# Minibinder substitutions against a DUF2867 domain-containing protein

The target was a DUF2867 domain-containing protein from Betaproteobacteria.

Target sequence: MLVERTVFLSCSPQKCFAEVQTPRLLLHIARPLVRFAPIEPKVLPERWEQKEYLVSVRIFGLLPMGRQWVNISGRDRSNEFGRFYVELRDNGRGTLMSKRDHLITIQASGQGCSYSDRVEVRAGLLTPLVWAFAWFFYRHRQRRWEHLVANGFAYGQP

Starting minibinder: MPKSLSDLMAEMRRRFGGDPEFEEFMAFWSEMVRRFNPANPDYERNLREAGLSEEGDARARRRR

Structure prediction before any mutation:
Amino acid sequence: MLVERTVFLSCSPQKCFAEVQTPRLLLHIARPLVRFAPIEPKVLPERWEQKEYLVSVRIFGLLPMGRQWVNISGRDRSNEFGRFYVELRDNGRGTLMSKRDHLITIQASGQGCSYSDRVEVRAGLLTPLVWAFAWFFYRHRQRRWEHLVANGFAYGQP
Amino acid sequence: MPKSLSDLMAEMRRRFGGDPEFEEFMAFWSEMVRRFNPANPDYERNLREAGLSEEGDARARRRR
């Protein structure tokens, strides 16, 4: 099942792309709904590197929902589009999902950028419920993004 | 003693009860569990209606 959601962010597309390449951004926009904690390697880097990261997943920091592999790669497609256009792909797997394919697209738009999440999930008989959770989670992430941008990227705030 | 699901849910409500984000999630999730329970007499209808959303239309076509 597919989740697709787009939001306008009132920051430069370059700033958006730089921030989305950090674990700090992921952890910030996921909380409080989802907490990720590193398993392997035991410490997350300042910027995502081209390797797999294993994380634990907990709902509201309490309910364990298994483990996920995070496998992030970026592509700059600005030359193909004639404007700022970049992609970040997380094509991982996890305990509950046979497939989780997440594509972030960032492009220049007006005085800021258009940020899009596109996520395909497959979980067998659990697919409708996993889809429903993903729908809620990616909406939550984009609301958190908007709040972070409005506060000037003040990561120390809730 | 291992924590049960009931114990974990009680702890979540103790920590986050009354928090607007927590209450919104709990209301949403309770409804989704009800709608997509295979024992629900409307289960097949609920799957079809979810497939009629913009995101769900592509998935519904792939199931046919």

All structures and binding outcomes here were computed, and none was measured.

## Step 1: L8Y

Think of L8Y as a predicted upgrade to binding. In the binder's first helix, L8 had touched only target L63, whereas tyrosine lay against L62, L63 and P64. The broad ring probably covered this nonpolar stretch of strand better than leucine could. The variant became the incumbent, the best design so far.

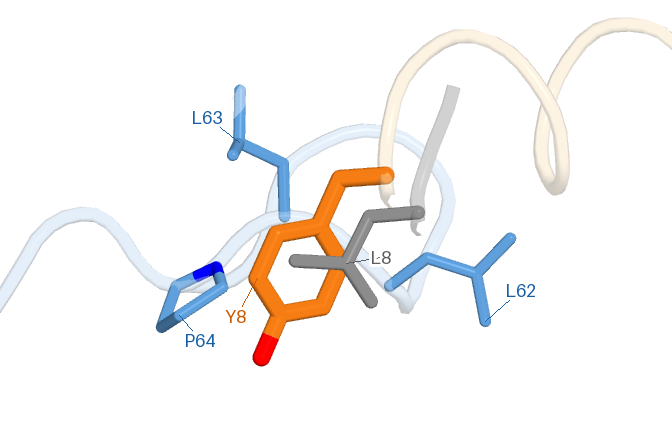
L8Y beside target L62, L63 and P64, with the old side chain gray, the new one orange and target residues blue. The close-ups each come from a single predicted structure, whose polar contacts are dashed; the discussion ignores those that don't recur across predictions.

## Step 2: M12I+R15Y+M32F

Swapped into the incumbent, M12I+R15Y+M32F severely impaired predicted binding. In helix 1, M12 had rested on target F60, L62 and L63, and R15 on target L62, while M32 in helix 2 had met target A132. The variant could not be placed reliably, so there were no new contacts to compare. Branched or aromatic side chains may have fitted poorly where flexible ones had been, but no single substitution could be blamed. The incumbent stayed.

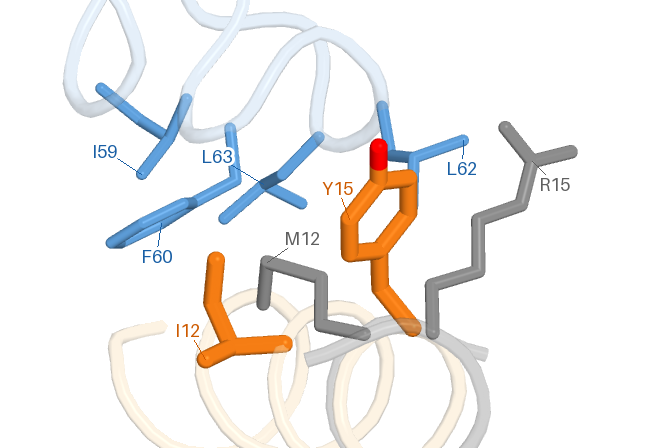
M12I and R15Y, laid onto the earlier design's pose, with target I59, F60, L62 and L63.

## Step 3: L52M

L52M left the design about as good a binder in the prediction. Neither leucine nor methionine at this binder loop position kept a steady hold on the target, which fitted the neutral result. The substitution was not kept.

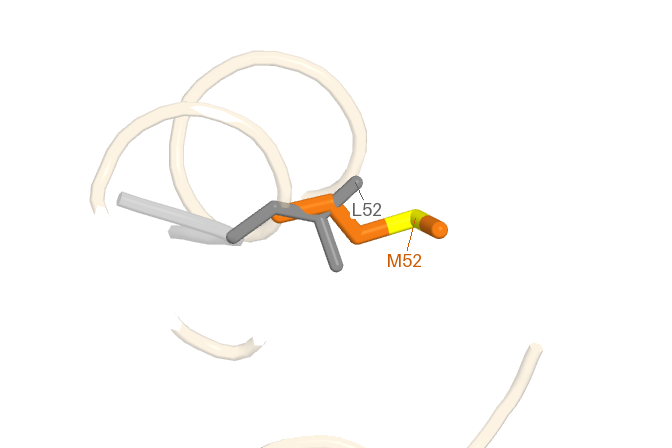
L52M, with no target residue near enough to draw.

## Step 4: R63A

Swapping in R63A left modelled binding essentially unchanged. The position lay in helix 4, near the binder's C-terminus, and made no consistent target contact as arginine or as alanine. The positive charge seemed dispensable, and the incumbent stood.

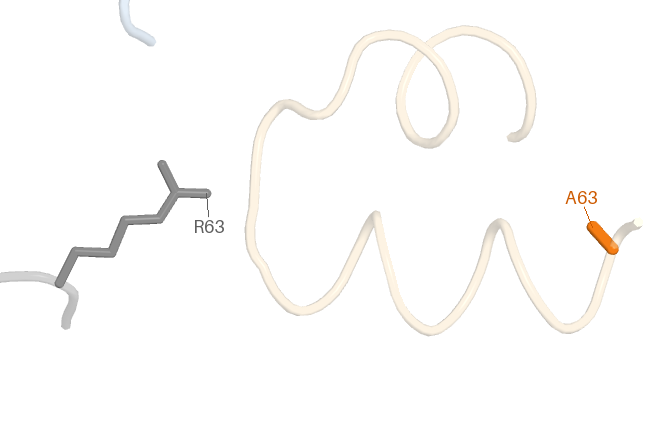
R63A, with the old binder laid onto the new pose and no target residue near enough to draw.

## Step 5: F16N+E54D+D57L

With F16N+E54D+D57L on the binder, predicted affinity roughly matched the incumbent's. F16 in helix 1 had leaned on target F60, which asparagine only grazed. In helix 4, shortening E54 to aspartate lost a contact with target M1, and position 57 had no steady partner either way. The lost contacts were probably peripheral, although opposing effects could have cancelled. None of the three was carried forward.

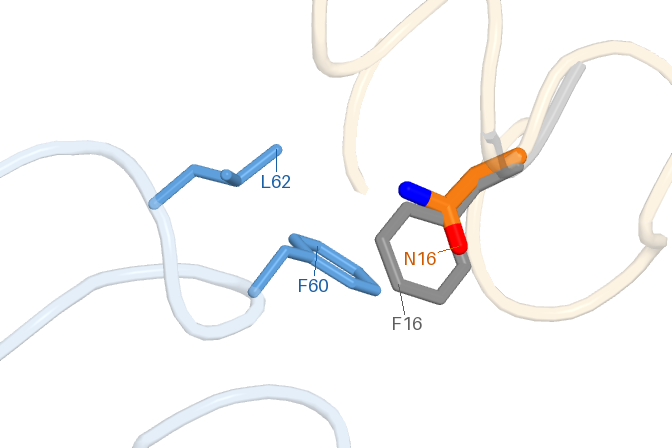
F16N with target F60 and L62.

## Step 6: E21V+M32Q+L52M

E21V+M32Q+L52M counted as an upgrade to computed binding. In helix 2, E21 had touched target P32 and hydrogen-bonded to target H140. Valine gave up that bond and nestled against target P32, F60 and H140. Q32 kept methionine's contact with target A132, M52 still had no steady partner, and binder M12 slipped off target L63.

A compact nonpolar side chain plausibly suited the proline and phenylalanine better than a carboxylate, which is costly to shield from water. Still, E21V was not tested alone, so the gain belonged to the set. All three entered the incumbent.

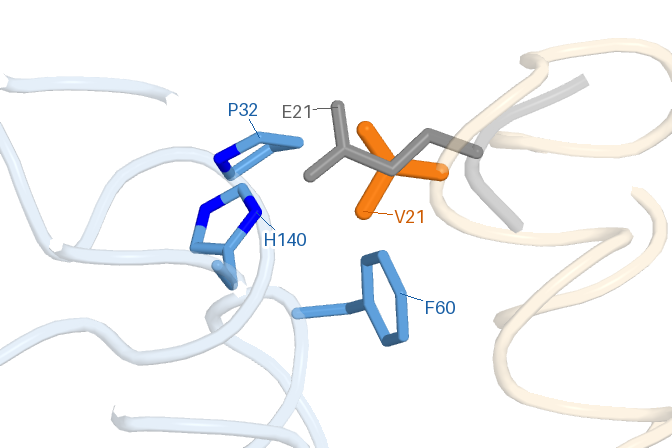
E21V with target P32, F60 and H140.

## Step 7: F28G+F36D+A50G

Introduced into the incumbent, F28G+F36D+A50G sharply reduced predicted binding. Along helix 2, F28 had covered target A132, W135 and F136, and F36 had covered target P128, L129 and W131. A50 in helix 3 had also touched target W131. No trustworthy bound arrangement emerged for the variant. Removing both rings, placing a charge by a greasy surface and adding helix-weakening glycines could all have contributed. The set was discarded.

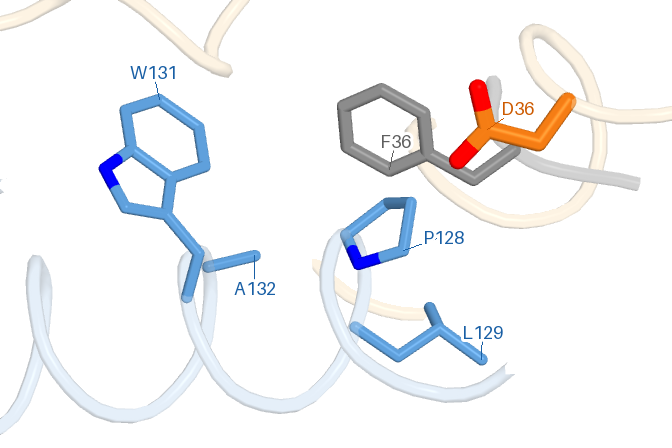
F36D, laid onto the earlier design's pose, with target P128, L129, W131 and A132.

## Step 8: D57V+R63A

D57V+R63A made the design a stronger predicted binder. Both substitutions removed charges from helix 4. Position 57 still lacked a steady contact, but A63 now reached target L125, which arginine had not, and binder M52 settled onto target P128.

R63A alone had been neutral in step 4, so the gain apparently required D57V, the substitutions adopted since, or both. One possible reading was that a less charged helix sat closer to the target's nonpolar edge. The pair joined the incumbent.

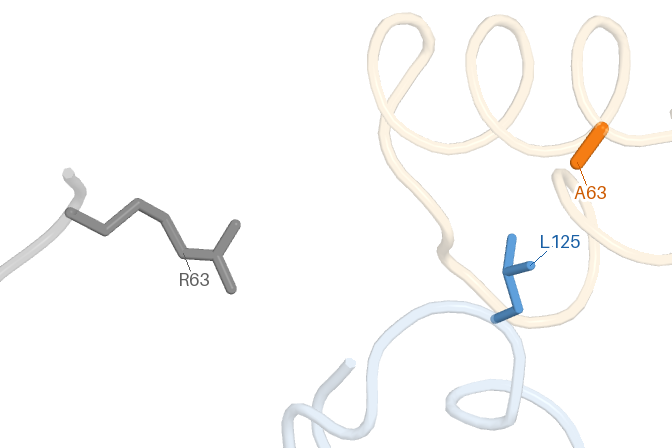
R63A beside target L125, with the old binder laid onto the new pose.

## Step 9: E11M+V33L

Swapping in E11M+V33L left expected binding about where it had been. In helix 1, methionine lay against target L62 just as glutamate had. In helix 2, leucine made fuller contact with target L129, which V33 had only brushed. Extra nonpolar bulk at these positions seemed to buy little, and neither substitution was retained.

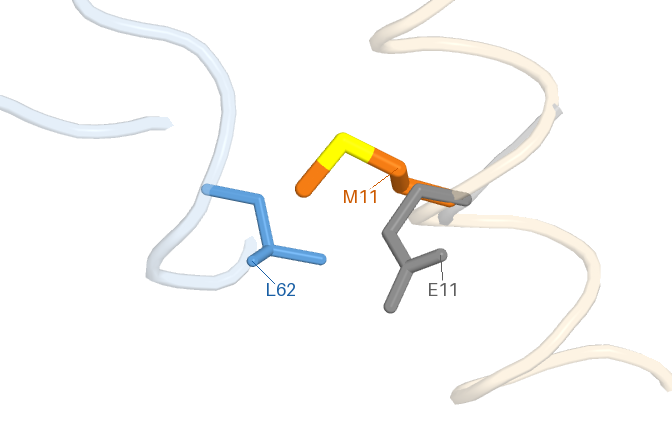
E11M with target L62.

## Step 10: F36Y+L47F

With F36Y+L47F, computed affinity fell far below the incumbent's. Tyrosine at binder position 36 kept target P128 but lost L129 and W131. In helix 3, F47 touched target P128 as leucine had. The added hydroxyl may have been unwelcome in this hydrophobic site, or the two enlarged side chains may have crowded each other around the same proline. The incumbent kept F36 and L47.

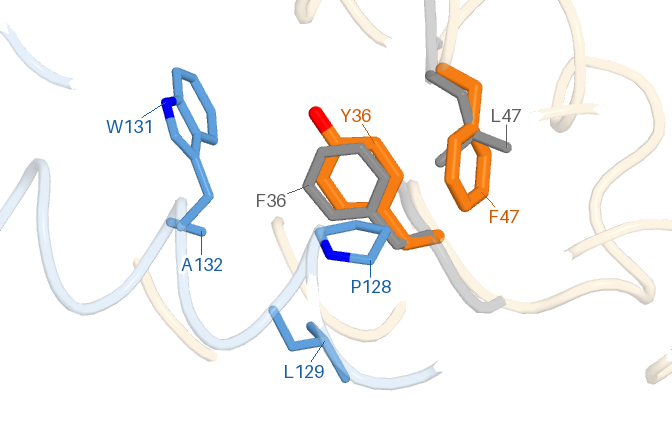
F36Y and L47F with target P128, L129, W131 and A132.

## Step 11: F16V+F25H

F16V+F25H amounted to a predicted downgrade to binding. V16 still met target F60, and H25, in helix 2, retained phenylalanine's neighbours, target L33, F60, F133 and F136. Binder M12, however, lost contact with target I59. A polar imidazole was probably a poorer match for that largely aromatic pocket, although this step did not separate the two substitutions. Both were dropped.

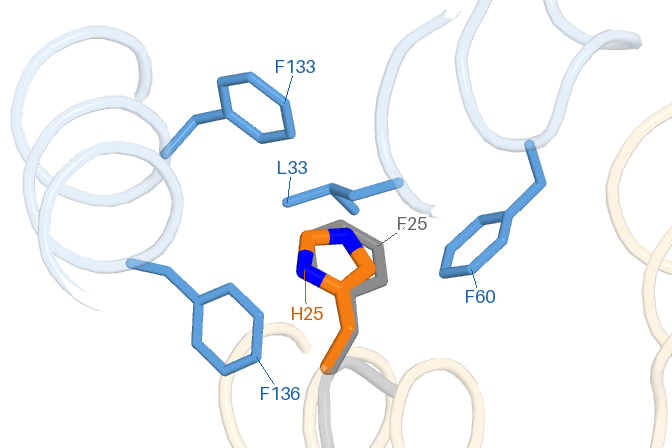
F25H with target L33, F60, F133 and F136.

## Step 12: F25L+Q32L+F36L

Placed in the incumbent, F25L+Q32L+F36L greatly weakened modelled binding. L25 kept the same pocket neighbours and L32 still touched target A132, but L36 no longer held target P128, L129 or W131. Binder W29 also came off target L129 and F133, and binder L47 off target P128. New contacts from binder F16 to target L62 and binder V21 to target L33 did not compensate.

The losses clustered toward position 36, suggesting that hydrophobicity alone could not replace the ring's shape and reach there. The incumbent was unchanged.

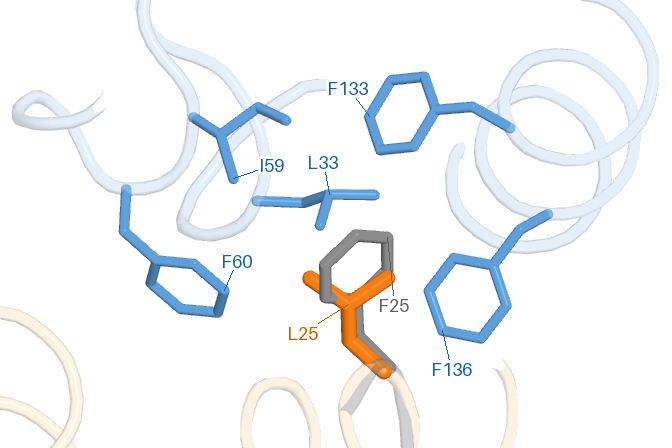
F25L with target L33, I59, F60, F133 and F136.

## Step 13: R15S+F16V+V33L

R15S+F16V+V33L left a binder of about equal predicted strength. S15 only skimmed target L62, where arginine had rested, while V16 kept target F60 and L33 of the binder again leaned on target L129. The tolerance of F16V here pointed to F25H as the likelier cause of the loss in step 11. Nothing was adopted.

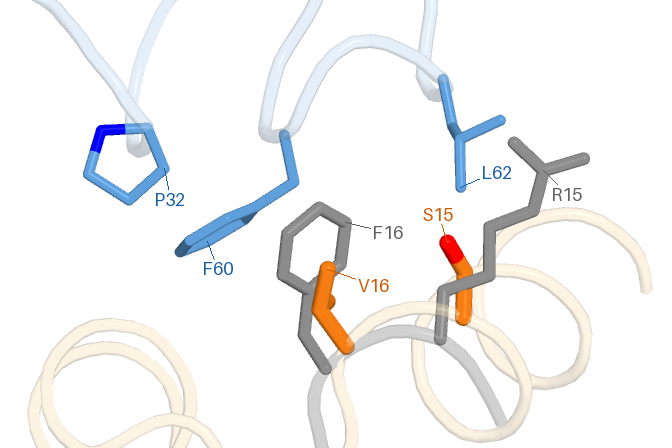
F16V and R15S with target P32, F60 and L62.

## Step 14: Y8H

Swapping in Y8H made no appreciable difference to predicted binding. Histidine lost tyrosine's contact with target L62 but kept L63 and P64. Both rings reached target P64 and the original leucine had not, so that reach may have explained the benefit in step 1. Y8 remained in the incumbent.

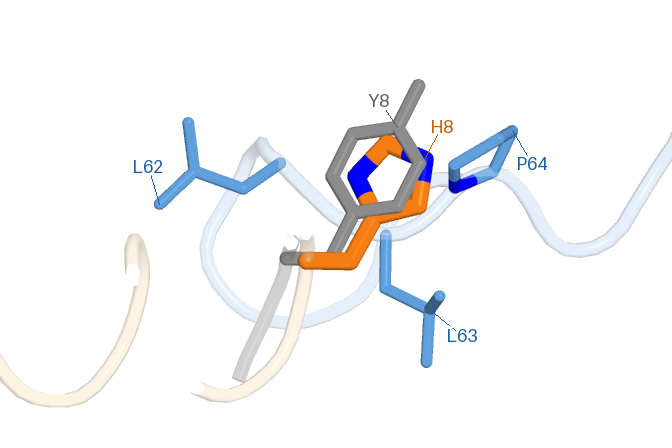
Y8H with target L62, L63 and P64.

## Step 15: F22I

With F22I on the binder, predicted affinity decreased relative to the incumbent. Both side chains touched target F60 from helix 2, so the contacts alone did not explain the drop. Ring-to-ring packing may have mattered, or phenylalanine may have better supported the binder's own fold. F22 was retained.

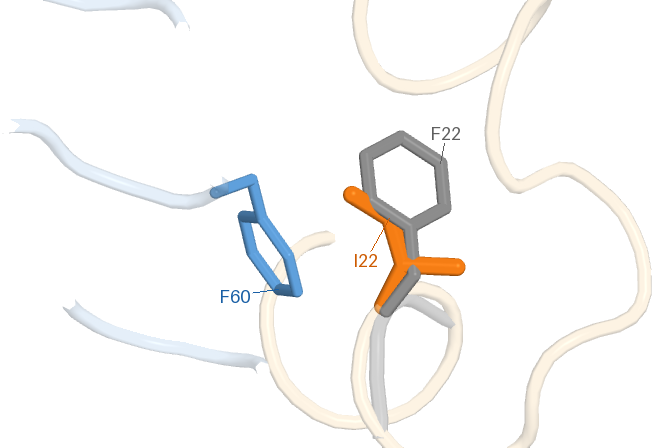
F22I with target F60.

## Step 16: E24S

Think of E24S as roughly neutral for computed binding. In helix 2, E24 had formed salt bridges with target R139 and R143 and lain against target F136. Serine kept only the F136 contact. Exposed salt bridges often yield little net benefit because water competes for both charges, which may have applied here. The incumbent kept E24.

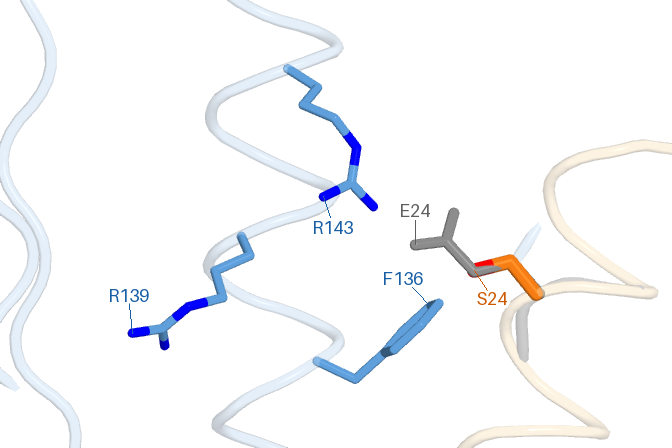
E24S with target F136, R139 and R143.

## Step 17: Y8L+F22L+Q32Y

Swapped into the incumbent, Y8L+F22L+Q32Y impaired predicted binding. L8 retreated to target L63, giving up L62 and P64, and binder M12 lost target I59. L22 still touched target F60, while Y32 added target W131 to its contact with A132. Steps 1 and 15 made the missing rings at 8 and 22 the likely causes, leaving the effect of Q32Y unresolved. The set was not kept.

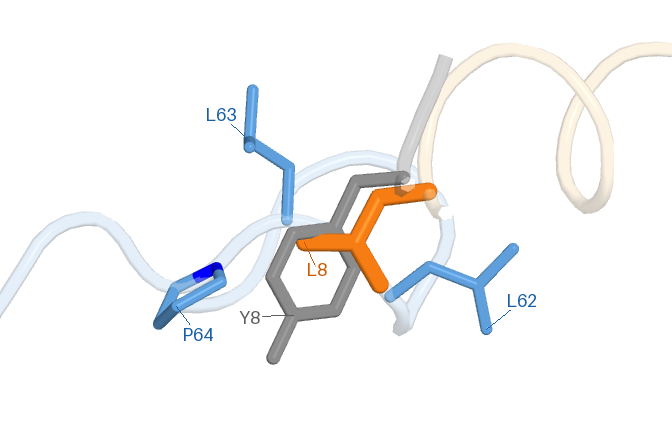
Y8L with target L62, L63 and P64.

## The final design

The best design was the incumbent from step 8, carrying L8Y+E21V+M32Q+L52M+D57V+R63A. It was predicted to bind far better than the start, with a confidently modelled interface.

Final sequence: MPKSLSDYMAEMRRRFGGDPVFEEFMAFWSEQVRRFNPANPDYERNLREAGMSEEGVARARRAR

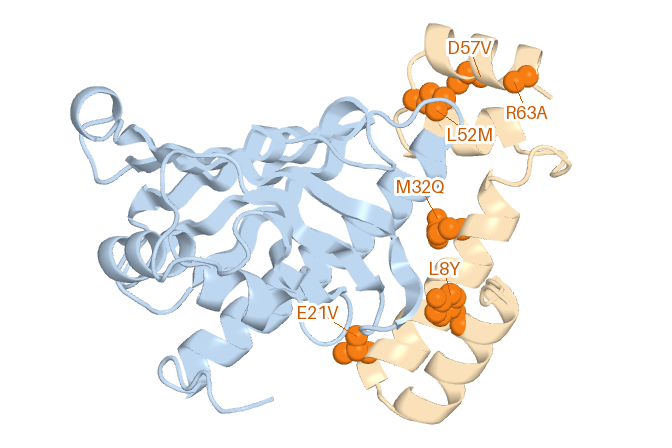
The final complex, with the target pale blue, the binder pale orange and side chains that differ from the start as orange spheres.

## What this target wants from a binder

The predictions favored a broad hydrophobic face centred on binder helix 2. They preferred phenylalanine at 22 against target F60, at 25 among target L33, F60, F133 and F136, and at 36 over target P128, L129 and W131, though only position 22 was tested alone. Binder F28 and W29 covered the target helix between these sites and looked worth preserving, as did M12 on the target strands.

Around that core, they favored a ring at binder position 8, tyrosine or histidine, that reached target P64. Small nonpolar residues at 21 and 63 also gained contacts, each within a favorable combination. Binder positions 11, 15, 16 and 33 tolerated change, and the salt bridges from 24 appeared optional.

The predictions argued against variants that made the core phenylalanines polar, aliphatic or glycine, and against enlarging binder positions 36 and 47 together beside target P128.